The target, a plasmid stabilization protein from Pseudomonadaceae: MTARAFQVRFSASARTGALDQMHHLAKSVSRREALAKMTSVVDEVASELRKSPLAHPIAAAGAEFGIARYREIAKSGYRAGYLIDEARREAVVLAIFRDGQDIRELLYRHLLIS

The starting binder, an antibody Fv: VH: QVQLQESGPGLVKPSETLSLTCTVSGFSVGHYDLHWVRQAPGKGLEWLGVIYYRGSTNYNTPFTSRLTISVDTSKNQFSLKLSSVTAADTAVYYCARSYENVLDHWGQGTLVTVSS VL: EIVLTQSPDFQSVTPKEKVTITCRASQSVFPWLHWYQQKPDQSPKLLIKHAILLMSGIPSRFSGSGSGTDFTLTINSLEAEDAATYYCQQGITDLWTFGQGTKLEIK

Backbone model:
């Protein structure tokens, strides 16, 4: 019954995004607190996507760029946008951003660069 | 149960091409980013490059003109070719895979000596 | 290119002591900084991923901490088996780099 665990990969834009979110959070909490929070968010995203990558909604932002399979997961005030390759059982995280943040520029940049 | 094992000639003549194969088990080469790292005797680790699971490559700057990393999915192997070698290329060569952007499994390493 | 500079290059240490190894990045890399242990004649082994997350099976005497550019690996009570060379590695971009290594030997 249990499906095989997915492999989770963070793209360059997602990796840079995590750093950017840590710096942003450090403006309102201690640096130690921001570091711990963003590490936790990254780990929680990876953990959830390994187990249930299809359990999260296809996001409207993907339709704007014609990416029907773009999905978002929400964790602890942040979201991660990702794509699934079911044949390889892989989830690729494209962006990590705050709830309410407009990510269209990040998605556009990732599509042009990758 | 994930394993990687390097193989190839231990001695290569200067100006020739160093060629190594990494044979893997417990995973498919087509599903992971695959790396080569080397270590000259008494020196530190040097990242050489990666072949991404979708097939593109990225090589460390000093090696862009000499290094080729490729995958053979039918044999579940990936390989390294380093052209125009000199004594400075003498090193232990490791293959490794990355999972979630970290090098989680490494081969045992194979020493390649470049000598006349 | 992101340069990682470790300190010290070499340290002779007594068992039971606290050991601190630092890694400084030429630009911000958090959380994509990782630590590897390489014992003599062995391949490297991943100890800590994402600056602070201890890998399964690694003793709790190891810990990591860091900022965007300054990272620390700590061994709280050194054991003889910890004699090894330690490397930091950054993965914030697709051009990965290692620090030059820190060799720990037992006095």
């Amino acid at each position: 019954m249990t499906a095989r665990a997915f492999q989770v990969r963070f793209s360059a834009s997602a990796r840079t995004g995590a750093l950017d979110q840590m710096h942003h959070l450090a403006k309102s909490v201690s640096r130690r607190e921001a570091l711990a929070k963003m590490t936790s968010v990254v780990d929680e995203v990876a953990s959830e996507l390994r187990k249930s990558p299809l359990a999260h909604p296809i996001a409207a932002a993907g339709a704007e760029f014609g990416i029907a399979r773009y999905r978002e997961i929400a964790k602890s005030g942040y979201r991660a946008g990702y794509l699934i390759d079911e044949a390889r059982r892989e989830a690729v995280v494209l962006a990590i951003f705050r709830d309410g943040q407009d990510i269209r520029e990040l998605l556009y940049r990732h599509l042009l660069i990758s | 149960q994930v394993q990687l094992q390097e193989s190839g000639p231990g001695l290569v003549k200067p100006s020739e091409t160093l060629s190594l194969t990494c044979t893997v088990s417990g995973f498919s080469v087509g599903h992971y980013d695959l790396h080569w790292v080397r270590q000259a005797p008494g020196k530190g680790l040097e990242w050489l490059g990666v072949i991404y699971y979708r097939g593109s490559t990225n090589y460390n700057t000093p090696f862009t003109s000499r290094l080729t990393i490729s995958v053979d999915t039918s044999k579940n192997q990936f390989s390294l070719k380093l052209s125009s070698v000199t004594a400075a290329d003498t090193a232990v060569y490791y293959c490794a895979r990355s999972y979630e952007n970290v090098l989680d499994h490494w081969g045992q390493g194979t020493l390649v000596t470049v000598s006349s | 290119e992101i340069v990682l500079t470790q300190s010290p290059d070499f340290q002779s240490v007594t068992p039971k002591e606290k050991v601190t190894i630092t890694c400084r990045a030429s630009q911000s890399v958090f959380p994509w900084l990782h630590w590897y242990q390489q014992k003599p004649d062995q391949s490297p082994k991943l100890l800590i991923k994402h600056a602070i997350l201890l890998m399964s099976g690694i003793p709790s005497r190891f810990s990591g901490s860091g900022s965007g550019t300054d990272f620390t690996l700590t061994i709280n009570s050194l054991e003889a088996e910890d004699a090894a060379t330690y490397y930091c590695q950054q993965g914030i971009t697709d051009l990965w780099t290692f620090g030059q290594g820190t060799k720990l030997e037992i006095k």

The site on the target combined a strand surface (Q7 to F10, R89 and E90) with helical stretches, mainly between A14 and R50, and mixed charged side chains with hydrophobic ones. Binder residues are marked heavy or light, and numbering is sequential along each chain. All structures and outcomes here were computed, and none was measured in an experiment.

## Variant 1: light G91D

This swap put aspartate in place of a CDR-L3 glycine. The starting design had no reliable pose, so the glycine's partners were unknown. The variant underperformed the parent sequence in silico and could not be placed either, leaving no contacts to explain the drop.

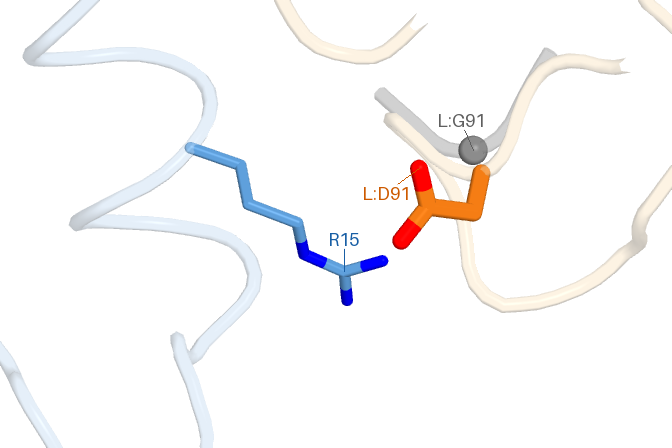
Light G91D near target R15, with the old side chain in gray, the new one in orange and target residues in blue. The close-ups each come from a single predicted structure, whose polar contacts are dashed; a bond that most other predictions lack is treated as absent in the text.

## Variant 2: light D94S

Light D94, another CDR-L3 residue with unknown partners, became serine. The swap was predicted to weaken binding. The pose stayed uncertain, so a useful role for the negative charge was only a guess at this stage.

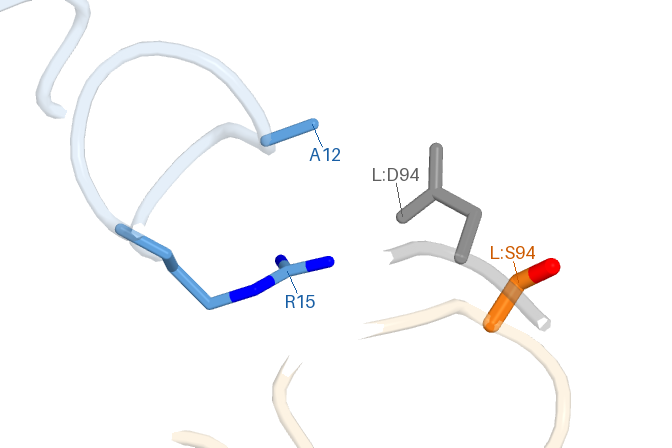
Light D94S with target A12 and R15.

## Variant 3: heavy E100Q

In CDR-H3, heavy E100, which had no assignable contacts, was exchanged for glutamine. This was predicted to be deleterious. No dependable pose emerged, but because glutamine keeps nearly the shape of glutamate, the lost charge was the likely cause.

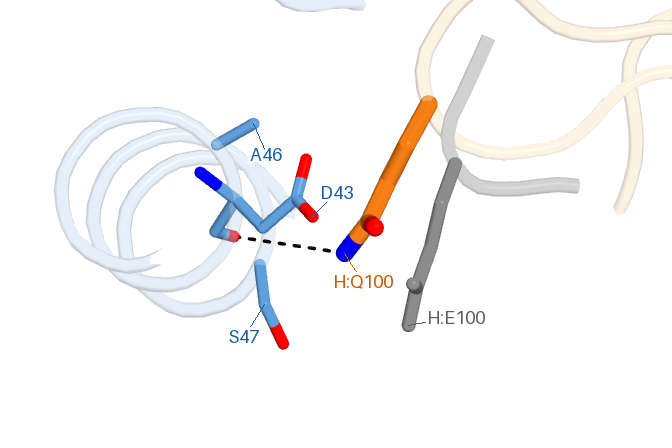
Heavy E100Q with target D43, A46 and S47, the old binder overlaid on the new pose.

## Variant 4: heavy E100I

The same glutamate was replaced with isoleucine, a branched hydrophobic residue. The variant was predicted to bind more weakly than the parent sequence. Its placement was unresolved, though the result suggested that nonpolar surface could not stand in for the acid.

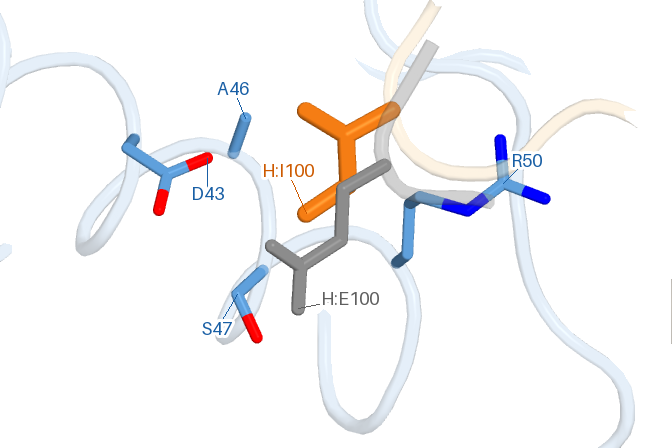
Heavy E100I with target D43, A46, S47 and R50, the old binder overlaid on the new pose.

## Variant 5: heavy Y99R

Next door, heavy Y99, likewise without known partners, became arginine. The variant underperformed in silico. It gave no trustworthy contacts, but a positive charge may have been unwelcome in this part of CDR-H3.

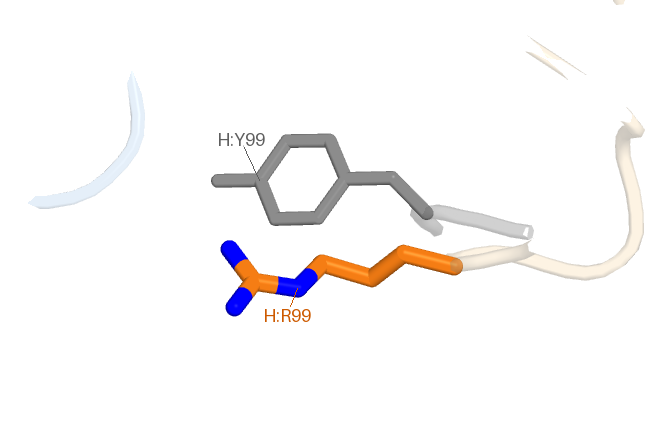
Heavy Y99R, the old binder overlaid on the new pose, with no target residue near enough to draw.

## Variant 6: heavy N101I

Isoleucine replaced heavy N101 in CDR-H3, whose contacts were also undefined. Weaker binding was predicted. Losing an amide capable of hydrogen bonding could have mattered, although the model was too uncertain to show it.

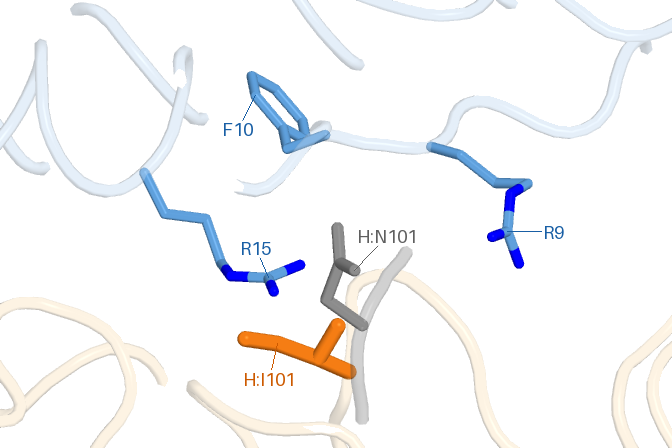
Heavy N101I with target R9, F10 and R15.

## Variant 7: light K49L

Light K49, a framework lysine with no established partner, was changed to leucine. The swap was predicted to be deleterious. The complex remained poorly defined and offered no structural explanation.

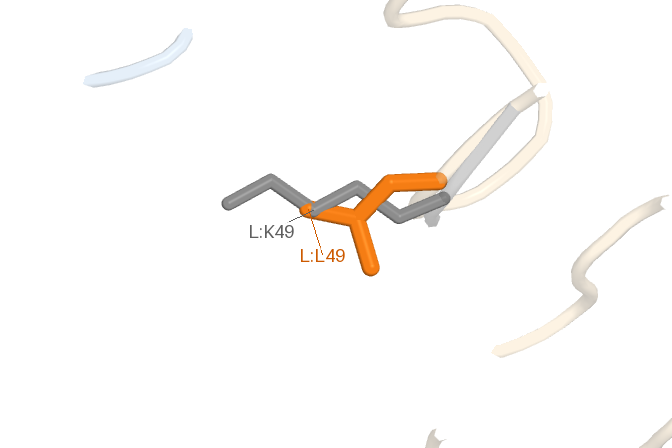
Light K49L, the old binder overlaid on the new pose, with no target residue in drawing range.

## Variant 8: light G91T

The CDR-L3 glycine, still unplaced, became threonine. This was predicted to be neutral, and the parent sequence was kept. There was again no settled pose. Since threonine was tolerated, aspartate's penalty probably involved more than simply gaining a side chain.

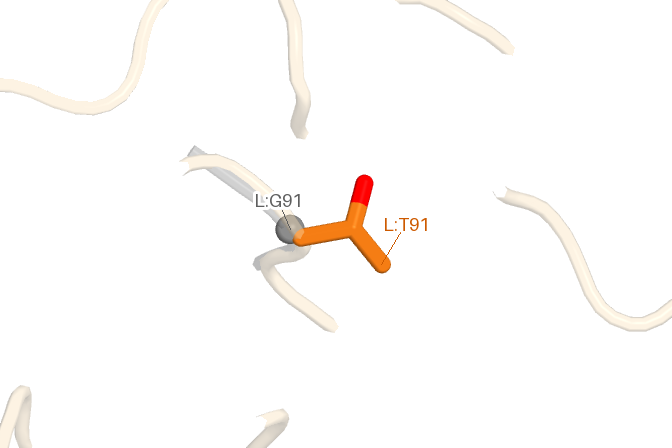
Light G91T, with no target residue close enough to show.

## Variant 9: light L53K

In CDR-L2, light L53, whose contacts were unknown, was swapped for lysine. The variant outperformed the start in silico and became the parent sequence. It had a credible pose, with light K53 lying against target D43. A flexible, positively charged side chain plausibly suited that acidic spot on the helix better than leucine did.

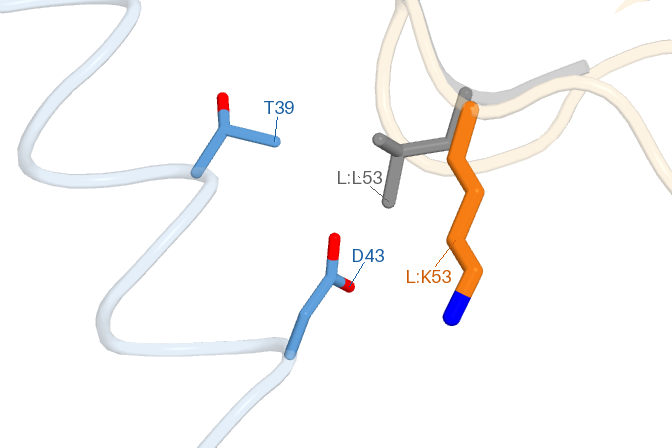
Light L53K with target T39 and D43.

## Variant 10: light G91P

Proline replaced light G91, whose backbone now formed a hydrogen bond with target R15. The swap was predicted to weaken binding, and the pose became unreliable again. Proline restricts the backbone far more than the tolerated threonine does, so it may have distorted the loop that met target R15.

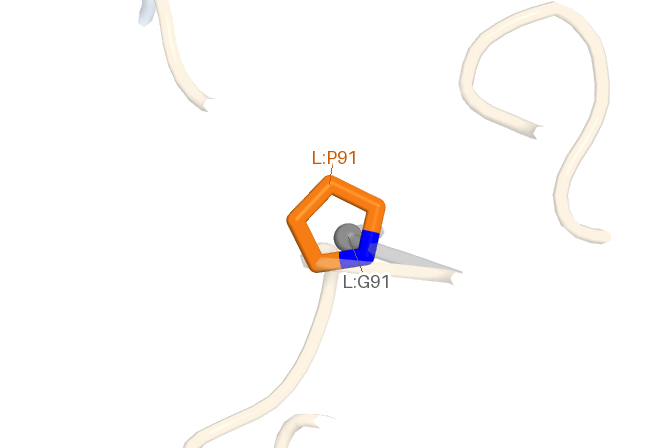
Light G91P laid onto the earlier design's pose, with no target residue near enough to draw.

## Variant 11: heavy Y99G

Heavy Y99, which rested against target Q7 and hydrogen-bonded to the backbone of target F6, was cut back to glycine. The predicted effect was neutral, and the swap was not kept. Glycine made no consistent contact. The hydrogen bond from light H50 to target D43 also disappeared, as did the packing of light I92 against target R15. Apparently the tyrosine contributed little on balance, despite its contacts.

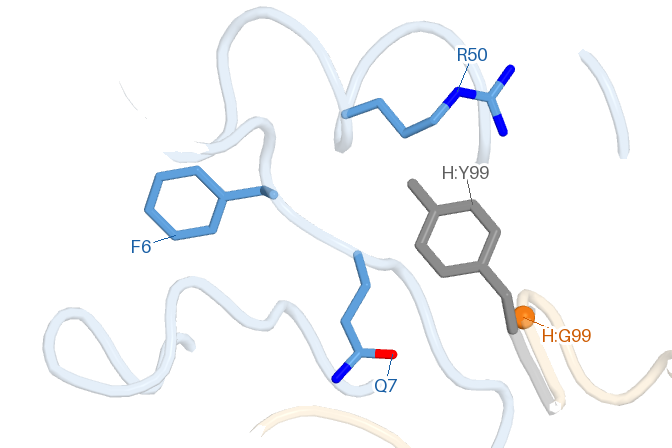
Heavy Y99G with target F6, Q7 and R50.

## Variant 12: heavy Y53R

Heavy Y53 in CDR-H2 lay against target R88 and E90 and hydrogen-bonded to the latter. Swapping it for arginine was predicted to be neutral, so the parent sequence stood. Arginine kept both packing partners and made a salt bridge with target E90 and a hydrogen bond to target Q7. However, it sat near the positive target R9, and light H50 lost its bond to target D43. The gains and costs may have cancelled.

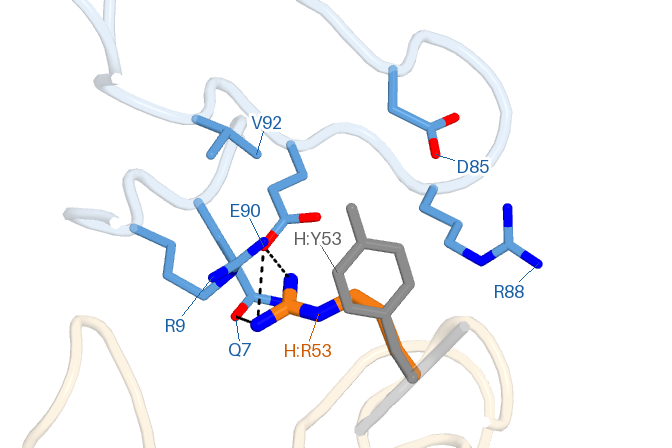
Heavy Y53R among target residues including Q7, R9, R88 and E90.

## Variant 13: heavy E100F

Phenylalanine replaced heavy E100, which in the current parent sequence touched target V8 and R50 and formed a salt bridge with that arginine. The variant underperformed in silico and could no longer be placed with confidence. Glutamine, isoleucine and phenylalanine differ widely in shape and polarity, so the missing carboxylate was the simplest explanation for all three results.

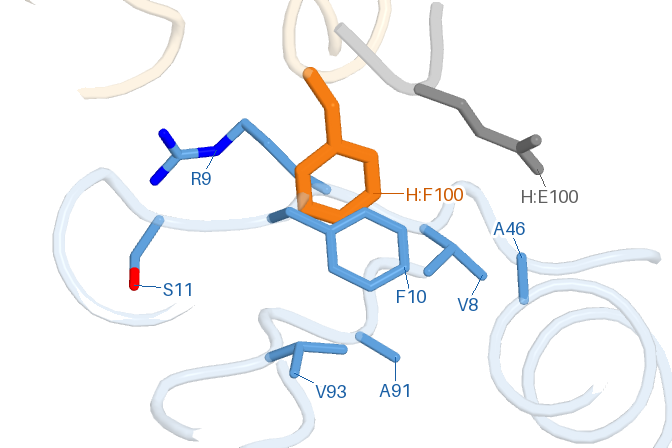
Heavy E100F laid onto the earlier design's pose, with target residues including V8, R9, F10 and A46.

## Variant 14: heavy Y53S

Heavy Y53, still against target R88 and E90, was shortened to serine. The variant was predicted to bind more tightly, and the swap was carried forward with light L53K. The serine's backbone hydrogen-bonded to target R88, while light I92 lost a backbone hydrogen bond to target R15. A small residue may have let CDR-H2 settle against the target in a way that neither tyrosine nor arginine allowed.

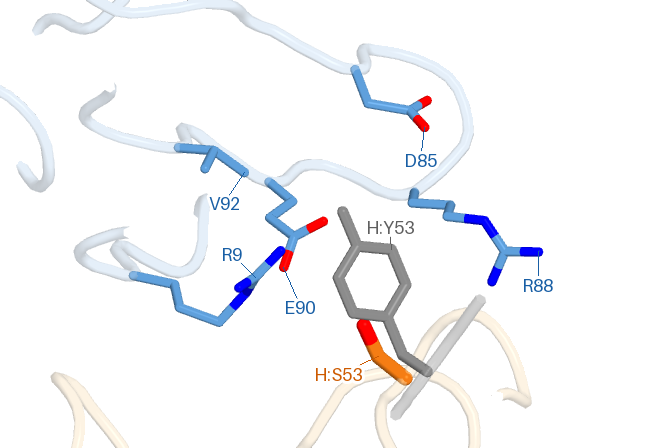
Heavy Y53S among target residues including R9, R88 and E90.

## Variant 15: heavy D33Y

Heavy D33 in CDR-H1, which only grazed target R9, became tyrosine. The swap was predicted to be deleterious. Yet the tyrosine packed against target R9 and hydrogen-bonded to both it and target E90, so the contacts alone did not explain the result. A negative charge near the arginine may have been worth more than the added interactions.

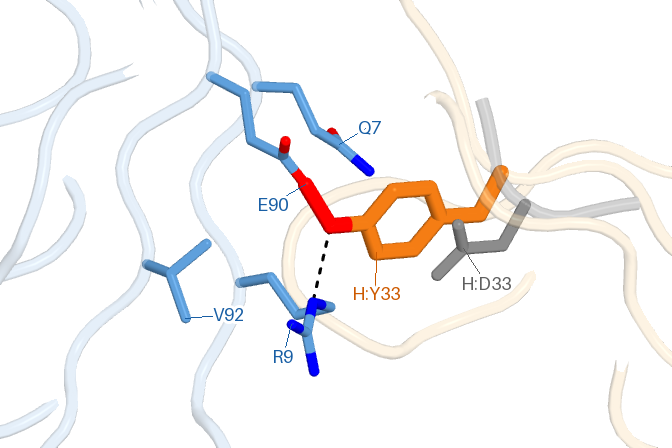
Heavy D33Y with target Q7, R9, E90 and V92.

## Variant 16: heavy G30P

Proline was introduced at heavy G30, a CDR-H1 residue in marginal contact with target R88. The swap was predicted to be neutral and was left behind. Proline brushed the same arginine just as lightly, suggesting a peripheral position that accepted a stiffer backbone without profiting from it.

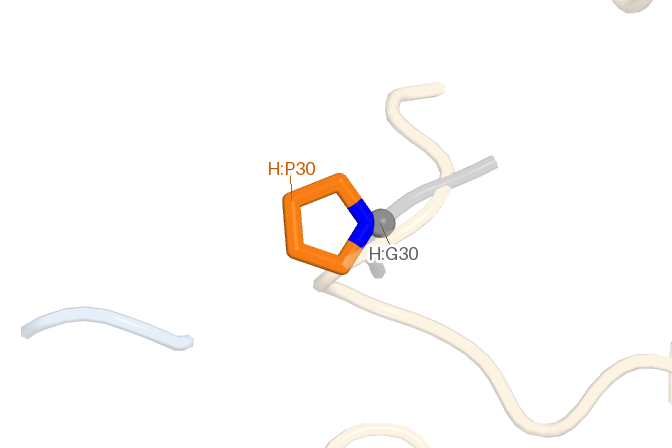
Heavy G30P, with no target residue within drawing distance.

## Variant 17: heavy Y99D

Heavy Y99, by now packed against target Q7 and R50, was changed to aspartate. This was predicted to strengthen binding greatly, and the variant became the parent sequence.

Aspartate stayed against target Q7, hydrogen-bonded to the backbone of target V8 and formed a salt bridge with target R50. Heavy H31 gained a backbone hydrogen bond to target Q7 and contact with target R89, while heavy E100 stopped packing against target V8, and light I92 against target T16. Charge probably drove the gain. Although tested in different backgrounds, arginine, glycine and aspartate ranked in the order expected beside a target arginine, and removing the ring alone had not helped.

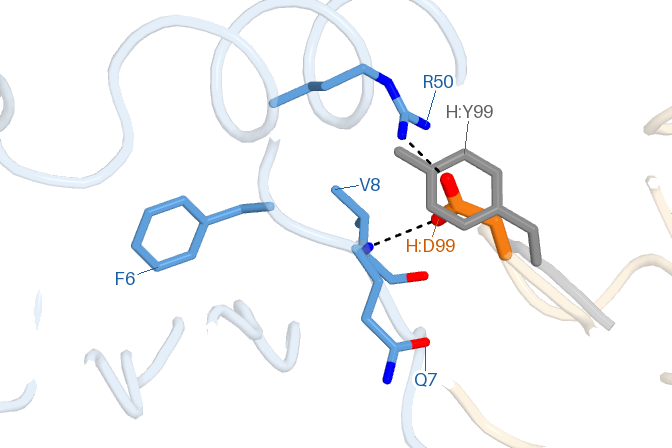
Heavy Y99D with target F6, Q7, V8 and R50.

## Variant 18: light F30G

Light F30 in CDR-L1, whose ring sat on target M22 and L35, was reduced to glycine. The swap was predicted to be beneficial and was kept.

Glycine only skimmed target L19, M22 and L35. Light S28 traded packing against target L19 for a hydrogen bond to target H23, and the backbone of light H50 bonded to target T39. Heavy E100 also came close to the like-charged target D43. Less bulk or more flexibility may have let the light chain seat better on the helices, outweighing that repulsion and the lost hydrophobic contact.

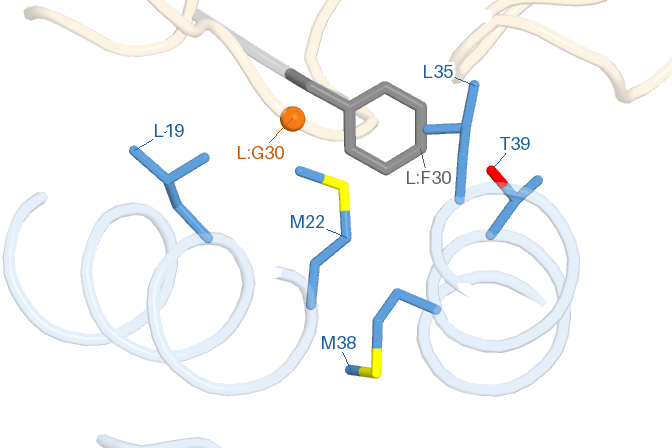
Light F30G with target L19, M22, L35, M38 and T39.

## The resulting design

The best design combined heavy Y53S/Y99D with light F30G/L53K. It far outperformed the start in silico and had a confidently modelled interface.

Its sequence: VH: QVQLQESGPGLVKPSETLSLTCTVSGFSVGHYDLHWVRQAPGKGLEWLGVIYSRGSTNYNTPFTSRLTISVDTSKNQFSLKLSSVTAADTAVYYCARSDENVLDHWGQGTLVTVSS VL: EIVLTQSPDFQSVTPKEKVTITCRASQSVGPWLHWYQQKPDQSPKLLIKHAIKLMSGIPSRFSGSGSGTDFTLTINSLEAEDAATYYCQQGITDLWTFGQGTKLEIK

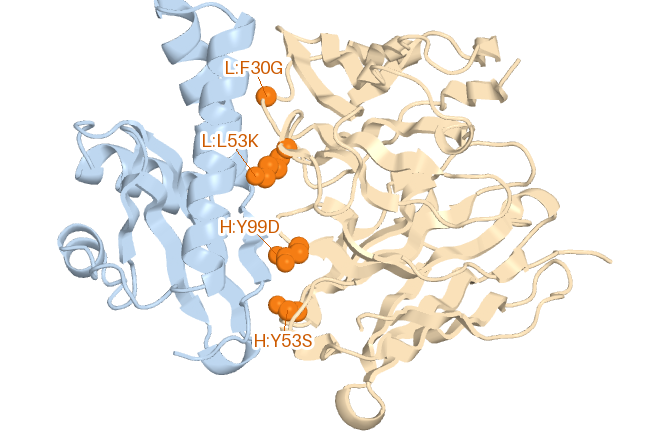
The whole final complex, with the target in pale blue, the binder in pale orange and side chains that differ from the start as orange spheres.

Above all, the predictions favored matching the target's charges. In the final model, heavy D99 and E100 both formed salt bridges with target R50, heavy D33 with target R9, light D94 with target R15, and light K53 with target D43.

They also favored small residues at heavy 53 and light 30, along with loops able to hydrogen-bond through their backbones, as light G91, I92 and T93 did with target R15. Heavy N101 supplied a polar contact to the backbone of target F10. Hydrophobic packing came largely from light W32 against target F10, A18 and V42, and from light P31, A51, I52 and F71 around target L35, though none of these binder positions was varied.

The predictions argued against removing the acids at heavy 33, heavy 100 or light 94, placing arginine at heavy 99, putting proline or aspartate at light 91, and making heavy N101 or light K49 hydrophobic. Beside this target's arginines, a well-placed carboxylate was generally predicted to do more for binding than an aromatic ring.